Side-chain changes in a minibinder for a DUF86 domain-containing protein

The target is a DUF86 domain-containing protein, possibly shown here as just one domain. Its site consists of two helical stretches and the loop between them. All structures and outcomes below are computed predictions, untested by experiment.

Target sequence: MPVSVRERLDHISQAIAEIRTILDGRTVEDIKTNRVLRLAFERLLEIISEASRYVPNDLREKYGQQIPWQQVADIGNLVRHVYHRTSTQALWDIYQNDLDLLEAAIDAMLAATPPAPPKS

Starting binder: MTVEEKIERFSKRFEGLFNFAVRSLIEAHEEEKEAIAEGESEEYIEEIREYMELAISTLDKWEEMALAAQ

Computed backbone of the complex, before any changes:
């Protein structure tokens, strides 16, 4: 079955929430020294990046004008490669500086999109 | 507006994405130099070069899009 726009938005929202959960109370040093934590964060960024490619242009223009959508869509390709020792500070900066603006845009889009039918 | 000015503007809003791509390229370049000096396999060096090409093409795309938005 095809994945709806609403489901894509939910995937982004959930992945952001999961990143906040796993990094809560942590530091950039934790990402540097804890390989499992870093890989989980990277995978969640890949999920966000992939789902962002399906956000329609009309929603991007209405609610996400400040979001560099092509950068979001492209970053997963760079994260997917195995150079995990590429700057942990740059990964940390994404967490600290960039998620709030994306989350606000996604939340606005969710509020404007009819909810998906209940599965259960 | 120059490309540099556009890049700086976007970097202030999503600094981590731009920095991650630039730092990824820098570190891959250093690794390529080291791999060549250590006599690593051609396959390993080519893998590094493929990543560098991906990072460069990604940054070039972002620069081109920033210029088109002027």

The binder has 70 residues and meets the site mainly through its second and third helices and the loop before the second. Every change is to the binder and is made on the running best, initially the starting design.

Trial 1 is p.Leu54Ser + p.Lys61Arg. In the third helix, Leu54 packs against target Asn77 and Leu78, while Lys61 touches target Gln70 and forms a salt bridge with Asp74. In simulations, the variant is predicted to bind far less favorably than the running best. No reliable pose emerges. Arginine keeps the positive charge, so the loss of leucine's nonpolar bulk is the likelier cause.

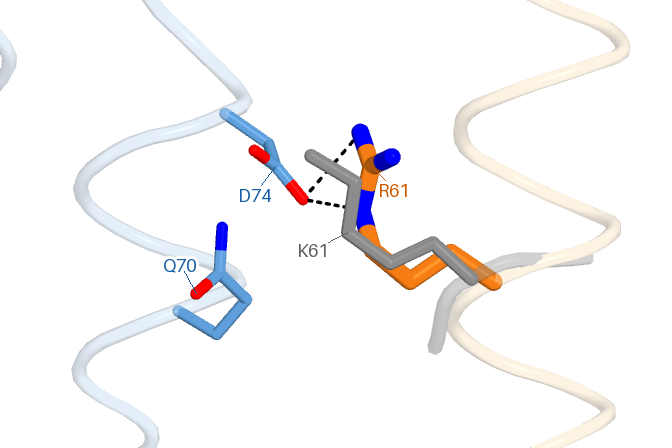
The p.Lys61Arg change near target Gln70 and Asp74, with the old side chain gray, the new one orange and target residues blue. The close-ups each come from a single predicted structure, whose polar contacts are dashed; the discussion ignores those that don't recur across predictions.

Trial 2 is p.Ser24Glu + p.Glu47Trp + p.Lys61Asn. Ser24, in the second helix, has no lasting contact, Glu47 grazes target Tyr83, and Lys61 pairs with target Asp74. Together, the changes are predicted to reduce binding sharply. The binder's placement becomes uncertain. Asparagine cannot form the salt bridge, and the two larger side chains may crowd the interface.

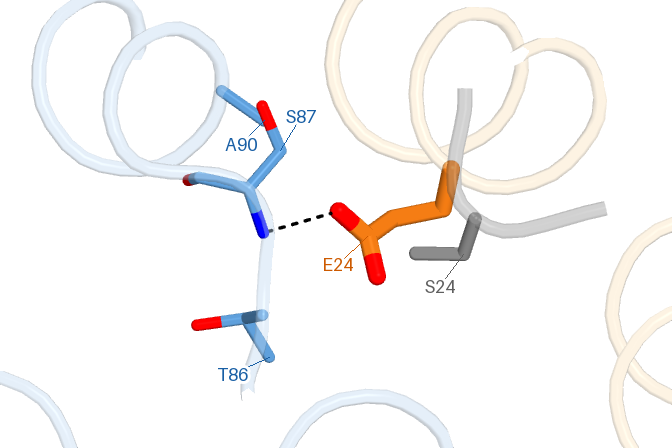
The p.Ser24Glu change near target Thr86, Ser87 and Ala90.

Trial 3 is p.Phe10Lys + p.Arg23Gln + p.Glu27Gln. Phe10, in the first helix, makes no regular contact, while Arg23 and Glu27 rest on target Ser87 and Thr86, respectively. Predicted binding verdict: worsened. Gln23 meets target Ala90, and Gln27 hydrogen-bonds to the backbone of target Arg85. Elsewhere, binder Trp62 loses target Asp74 and binder Leu17 loses Ile94, so a shifted fit may outweigh the new contacts.

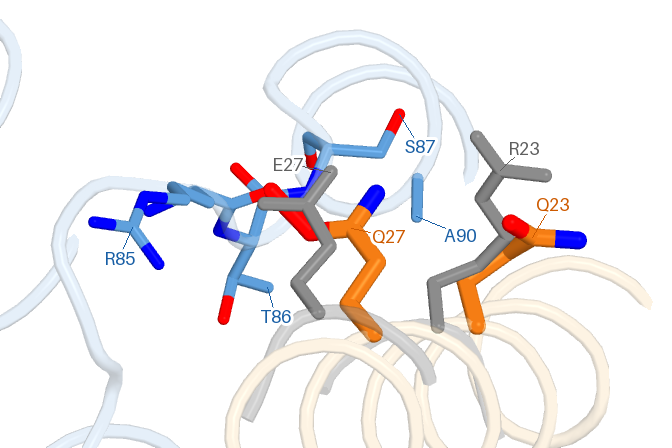
The p.Glu27Gln and p.Arg23Gln changes with target Arg85, Thr86, Ser87 and Ala90.

Trial 4 is p.Phe20Tyr + p.Leu54Met. Phe20 sits in a hydrophobic patch of target Ile75, Leu78, Val79, Ala90, Leu91 and Ile94, and Leu54 lies on target Asn77 and Leu78. The modelled variant binds about as favorably as the running best, which stays. Both replacements keep the same partners, presumably because tyrosine preserves the ring and methionine the nonpolar bulk.

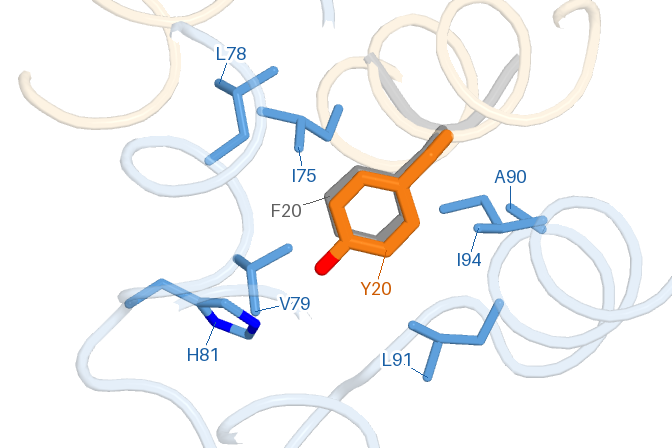
The p.Phe20Tyr change among target Ile75, Leu78, Val79, Ala90, Leu91 and Ile94.

Trial 5 is p.Ile48Val + p.Tyr51Ser. Ile48 touches target Tyr83. Tyr51 lies against target Leu78, His81 and Tyr83 and hydrogen-bonds to the Leu78 backbone. The pair is expected to reduce binding. Val48 still reaches target Tyr83, and Ser51 hydrogen-bonds to the backbone of target His81, but that bond probably cannot replace the ring's broad packing.

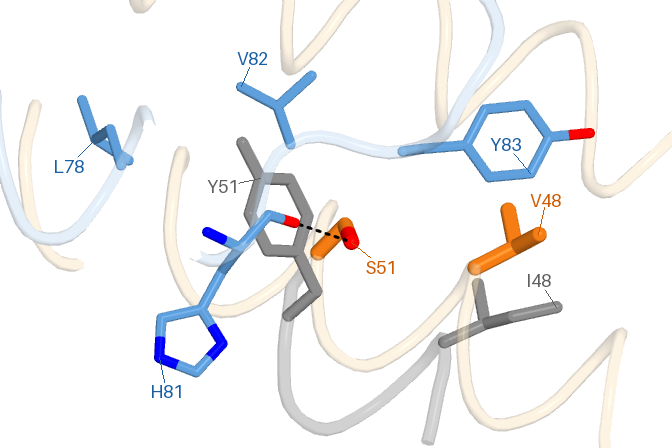
The p.Tyr51Ser and p.Ile48Val changes with target Leu78, His81, Val82 and Tyr83.

Trial 6 is p.Phe14Leu + p.Ile48Leu. Phe14, in the loop before the second helix, rests on target Pro68, and Ile48 on target Tyr83. Computed binding verdict: steady, leaving the running best in place. Neither leucine holds a contact, while binder Glu27 gains a hydrogen bond to target Ser87. The two lost contacts appear dispensable.

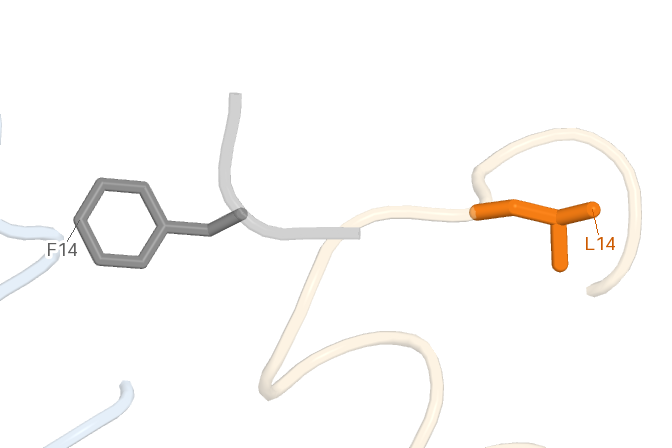
The p.Phe14Leu change, with the old binder laid onto the new pose and no target residue close enough to draw.

Trial 7 is p.Asn19Arg + p.Ser24Asp + p.Leu54Glu. Asn19 brushes target Ala90 and Asp93, Ser24 has no stable partner, and Leu54 covers target Asn77 and Leu78. In simulations, this variant is predicted to bind far less favorably than the running best. It finds no dependable pose. A charge against target Leu78 could be costly, but this is also the second large drop involving an acid at binder position 24.

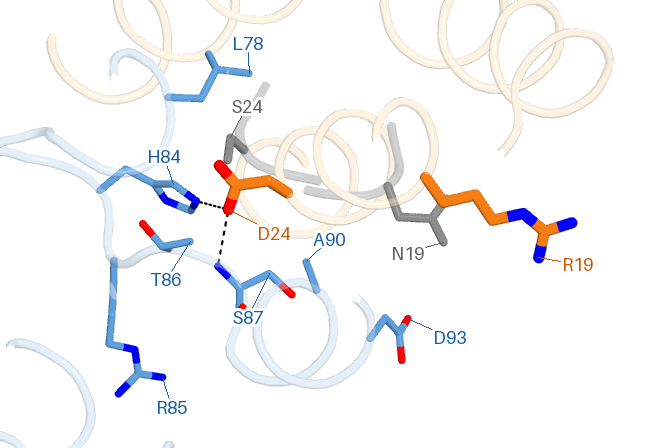
The p.Ser24Asp and p.Asn19Arg changes near target Thr86, Ser87, Ala90 and Asp93.

Trial 8 is p.Gly16Val + p.Phe20Met. The backbone of loop residue Gly16 hydrogen-bonds to target Asp98, and Phe20 occupies the hydrophobic patch. In this binder, the changes reduce predicted binding. The pose is too uncertain to assign contacts. Branched valine may resist a backbone shape that glycine allows, though the lost ring could also contribute.

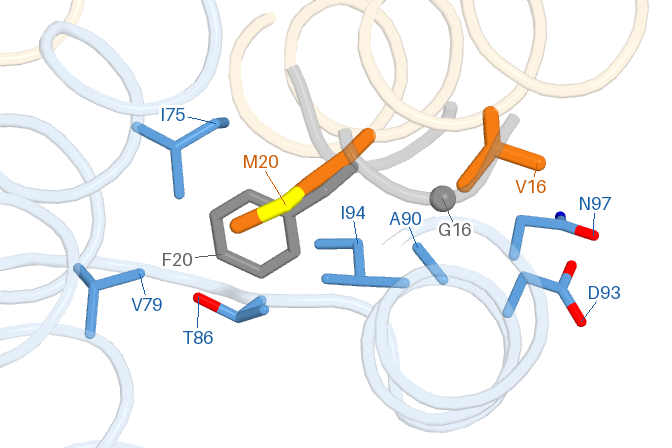
The p.Phe20Met and p.Gly16Val changes near target Ile75, Val79, Ala90 and Ile94.

Trial 9 is p.Ala21Gly + p.Glu47Arg. Ala21 only skims target Leu78, as Glu47 does target Tyr83. Modelled binding verdict: worsened. Gly21 stays marginal and Arg47 now packs against target Tyr83, so contacts do not explain the decline. Glycine may destabilize the second helix.

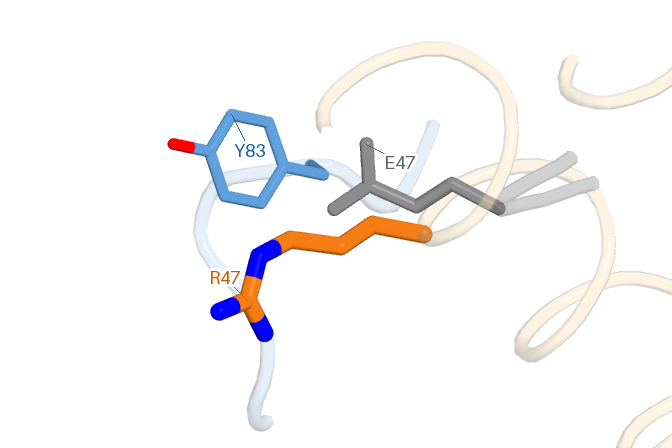
The p.Glu47Arg change beside target Tyr83.

Trial 10 is p.Phe20Met + p.Lys61Arg. Phe20 fills the hydrophobic patch, and Lys61 meets target Gln70 and Asp74. The variant is predicted to bind about as favorably as the running best and is not kept. Met20 covers most of the patch, trading target Val79 for Thr86, and Arg61 keeps the salt bridge but leaves target Gln70. Their tolerance here points toward Ser54 in trial 1 and Val16 in trial 8, although neither is tested alone.

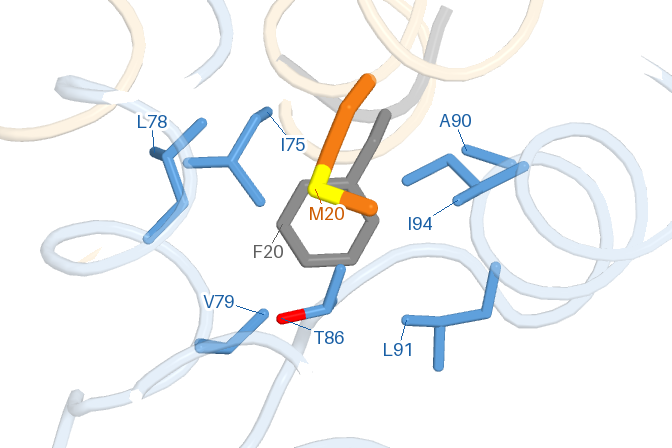
The p.Phe20Met change among target Ile75, Leu78, Val79, Thr86, Ala90, Leu91 and Ile94.

Trial 11 is p.Glu31Asp + p.Tyr51Lys. Glu31, in the second helix, forms a salt bridge with target Arg85, and Tyr51 lies on target Leu78, His81 and Tyr83. These changes are predicted to reduce binding. No trustworthy pose results. Aspartate may be too short for the bridge, and lysine puts a flexible, charged chain where a flat ring packed.

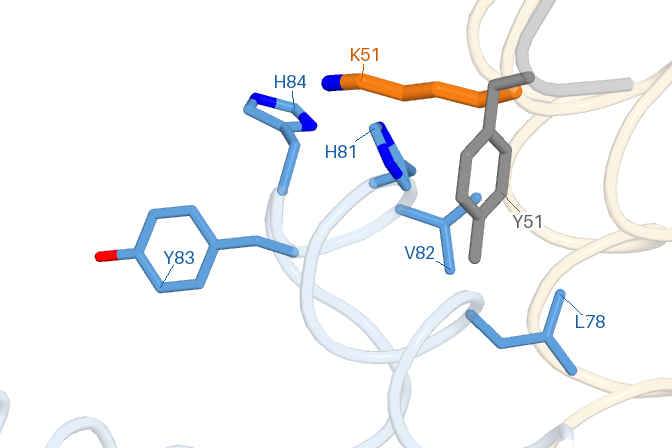
The p.Tyr51Lys change near target Leu78, His81 and Tyr83.

Trial 12 is p.Tyr51Phe + p.Glu64Lys + p.Met65Leu. Tyr51 offers both its ring and a hydrogen bond to target Leu78, Glu64 has no lasting partner, and Met65 touches target Gln70. Predicted binding verdict: improved, and all three changes carry forward. Phe51 keeps target Leu78 and His81 without the hydrogen bond or the Tyr83 contact, suggesting that the ring matters more than the hydroxyl. Leu65 retains target Gln70, Lys64 stays free, and binder Tyr44 gains a hydrogen bond to target Arg85. No single change can be credited.

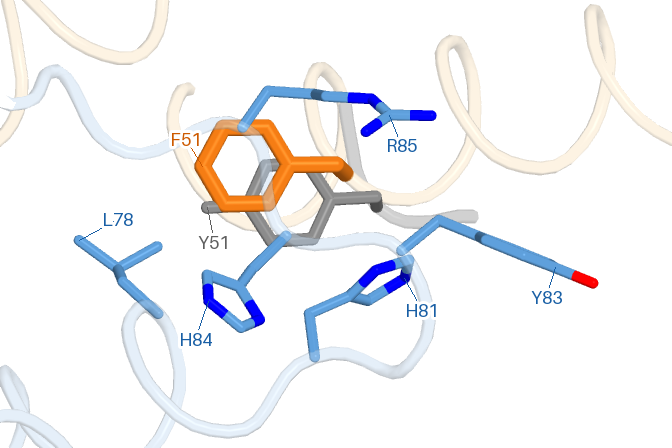
The p.Tyr51Phe change with target Leu78, His81 and Tyr83.

Trial 13 is p.Met1Glu + p.Lys64Glu + p.Leu65Met, which restores two starting residues. Of the three old side chains, only Leu65 holds a contact, with target Gln70. In simulations, the variant is predicted to bind less favorably than the running best. Met65 touches the same residue, and neither glutamate finds a partner. Lys64 or Leu65 may therefore have helped in trial 12, though the change at position 1 clouds the comparison.

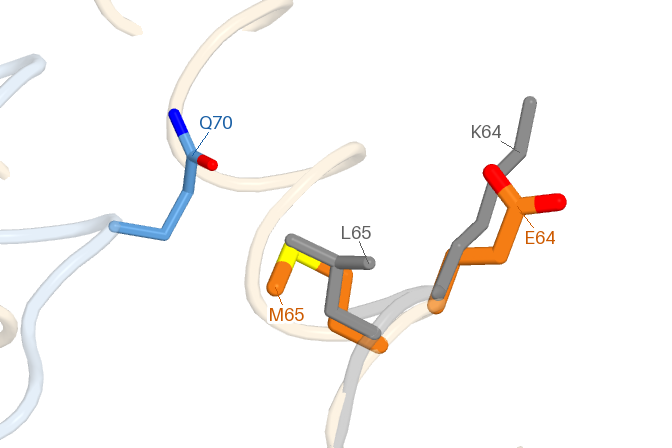
The p.Leu65Met and p.Lys64Glu changes near target Gln70.

Trial 14 is p.Phe14His + p.Glu40Ala. Both are loop positions, and in the running best neither has a consistent target contact. The pair is predicted to boost binding greatly and becomes the running best. Neither new residue holds a contact either, but binder Leu17 gains a backbone hydrogen bond to target Gln71 while leaving Ile94. Contacts hardly explain so large a gain, which may come from altered loop conformations.

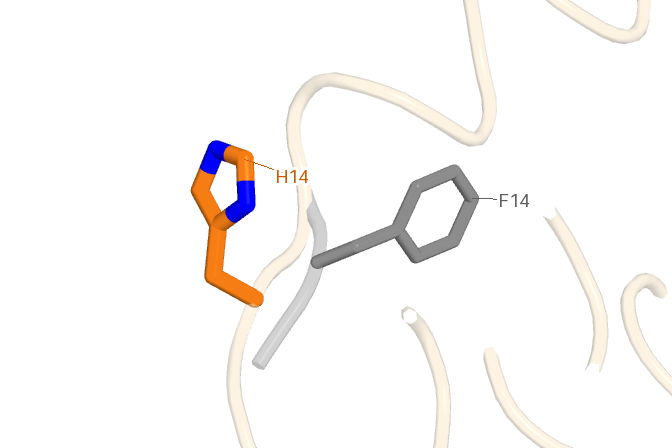
The p.Phe14His change, with no target residue near enough to draw.

Trial 15 is p.Leu17Met + p.Glu50Ser + p.Ala55Leu. Leu17 nestles against target Gln71, Val72 and Ile75, while Glu50 and Ala55 graze target His81 and Leu78, respectively. Computed binding verdict: worsened. Met17 loses target Val72, and Ser50 has no partner. Leu55 reaches target Leu78, but binder Phe51 loses that contact, Phe20 loses target Val79 and Leu54 loses target Asn77. The added bulk may displace established packing.

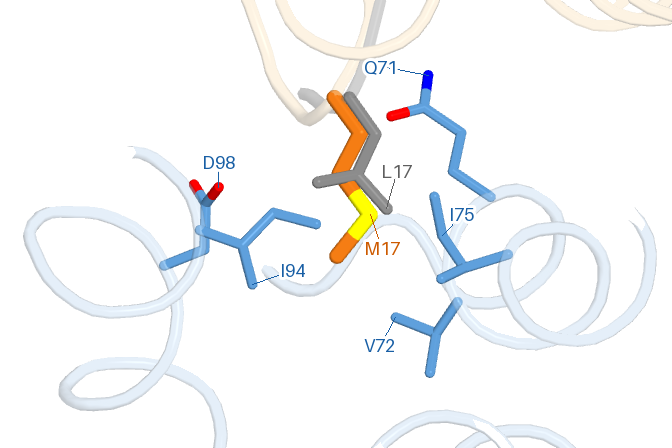
The p.Leu17Met change with target Gln71, Val72 and Ile75.

Trial 16 is p.Glu15Ile + p.Arg23Ser. Loop residue Glu15 brushes target Gln71, and Arg23 now lies across target Ser87 and Ala90. The modelled variant binds far less favorably than the running best. Ile15 makes a backbone hydrogen bond to target Gln71, but Ser23 scarcely reaches either former partner. Lost reach is a plausible cause, as is a branched hydrophobic residue disturbing the loop.

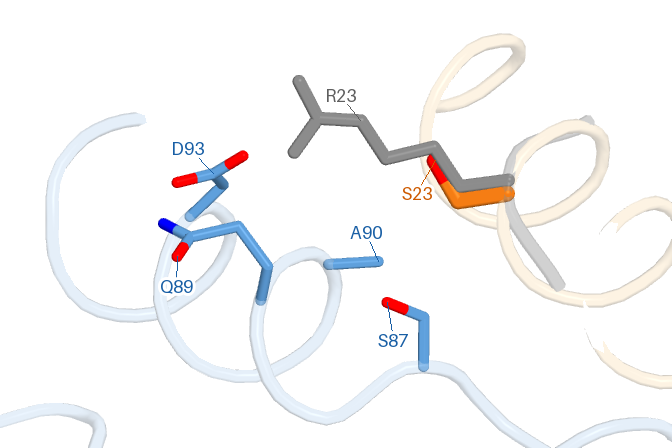
The p.Arg23Ser change near target Ser87 and Ala90.

Trial 17 is p.Leu17Met + p.Ala28Pro + p.Lys61Arg. Leu17 packs against target Gln71, Val72 and Ile75, Ala28 has no regular contact, and Lys61 meets target Gln70 and Asp74. The combination is expected to reduce binding sharply. Met17 adds target Pro68 and Asp98, moving its backbone hydrogen bond from Gln71 to Asp98, and Arg61 keeps both partners. Binder Glu27 loses target Ser87, suggesting that the neighboring proline distorts the second helix.

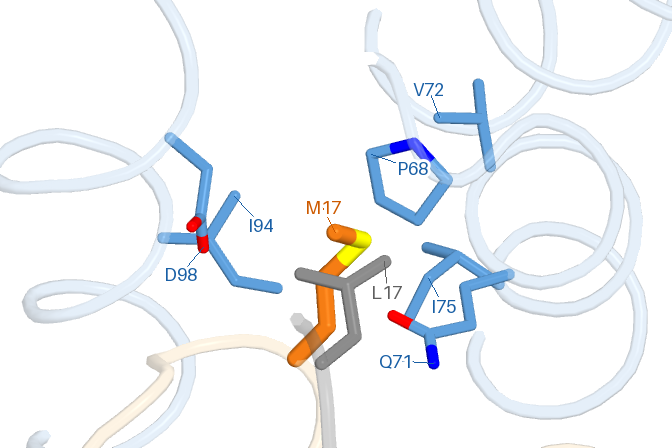
The p.Leu17Met change with target Pro68, Gln71, Val72, Ile75 and Asp98.

Trial 18 is p.Glu15Arg + p.Glu50Asp. The two glutamates lightly touch target Gln71 and His81, respectively. Predicted binding verdict: greatly worsened. Arg15 has no lasting partner, Asp50 remains marginal, and binder Leu17 loses its backbone hydrogen bond to target Gln71. Both replacements of Glu15 accompany large drops, so it may help shape the loop, though aspartate could also weaken the third helix.

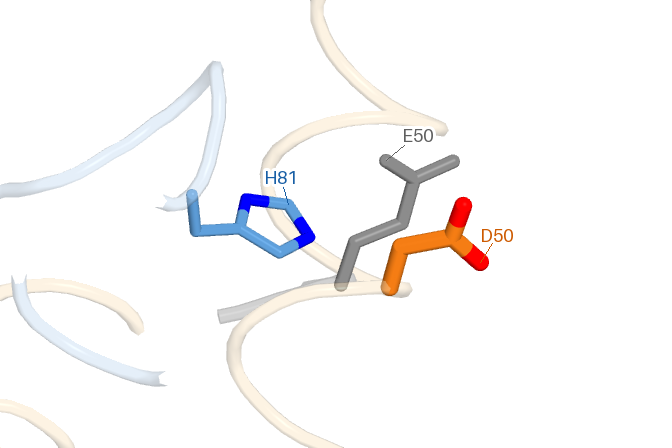
The p.Glu50Asp change beside target His81.

The best design overall comes from trial 14 and carries p.Phe14His + p.Glu40Ala + p.Tyr51Phe + p.Glu64Lys + p.Met65Leu. It is predicted to bind far better than the start, with a confidently modelled interface.

Final binder: MTVEEKIERFSKRHEGLFNFAVRSLIEAHEEEKEAIAEGASEEYIEEIREFMELAISTLDKWEKLALAAQ

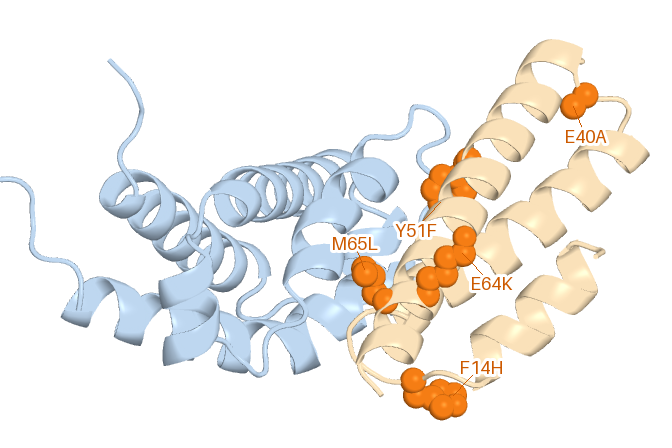
The whole final complex, with the target pale blue, the binder pale orange and side chains that differ from the start as orange spheres.

The predictions favor nonpolar coverage of the target surface around Ile75 and Leu78. In the binder, that means leucine at 17, a large hydrophobic residue at 20 (phenylalanine, with tyrosine or methionine tolerated), an aromatic ring at 51 and leucine or methionine at 54. Around this core, the favored design pairs Lys61 with target Asp74 and Glu31 with target Arg85. Binder Trp62 hydrogen-bonds to target Asp74, Leu65 rests on target Gln70, and Arg23, Ser24 and Glu27 gather around target Ser87. The predictions also favor His14 with Ala40, and keeping Glu15 and Gly16, despite few direct side-chain contacts.

Since every trial combines changes, the cautions are inferences. The predictions disfavor small polar or charged residues at binder positions 51 and 54, acids at 24, shorter side chains at 23, 31 and 61, extra bulk at 55, and glycine or proline within the second helix.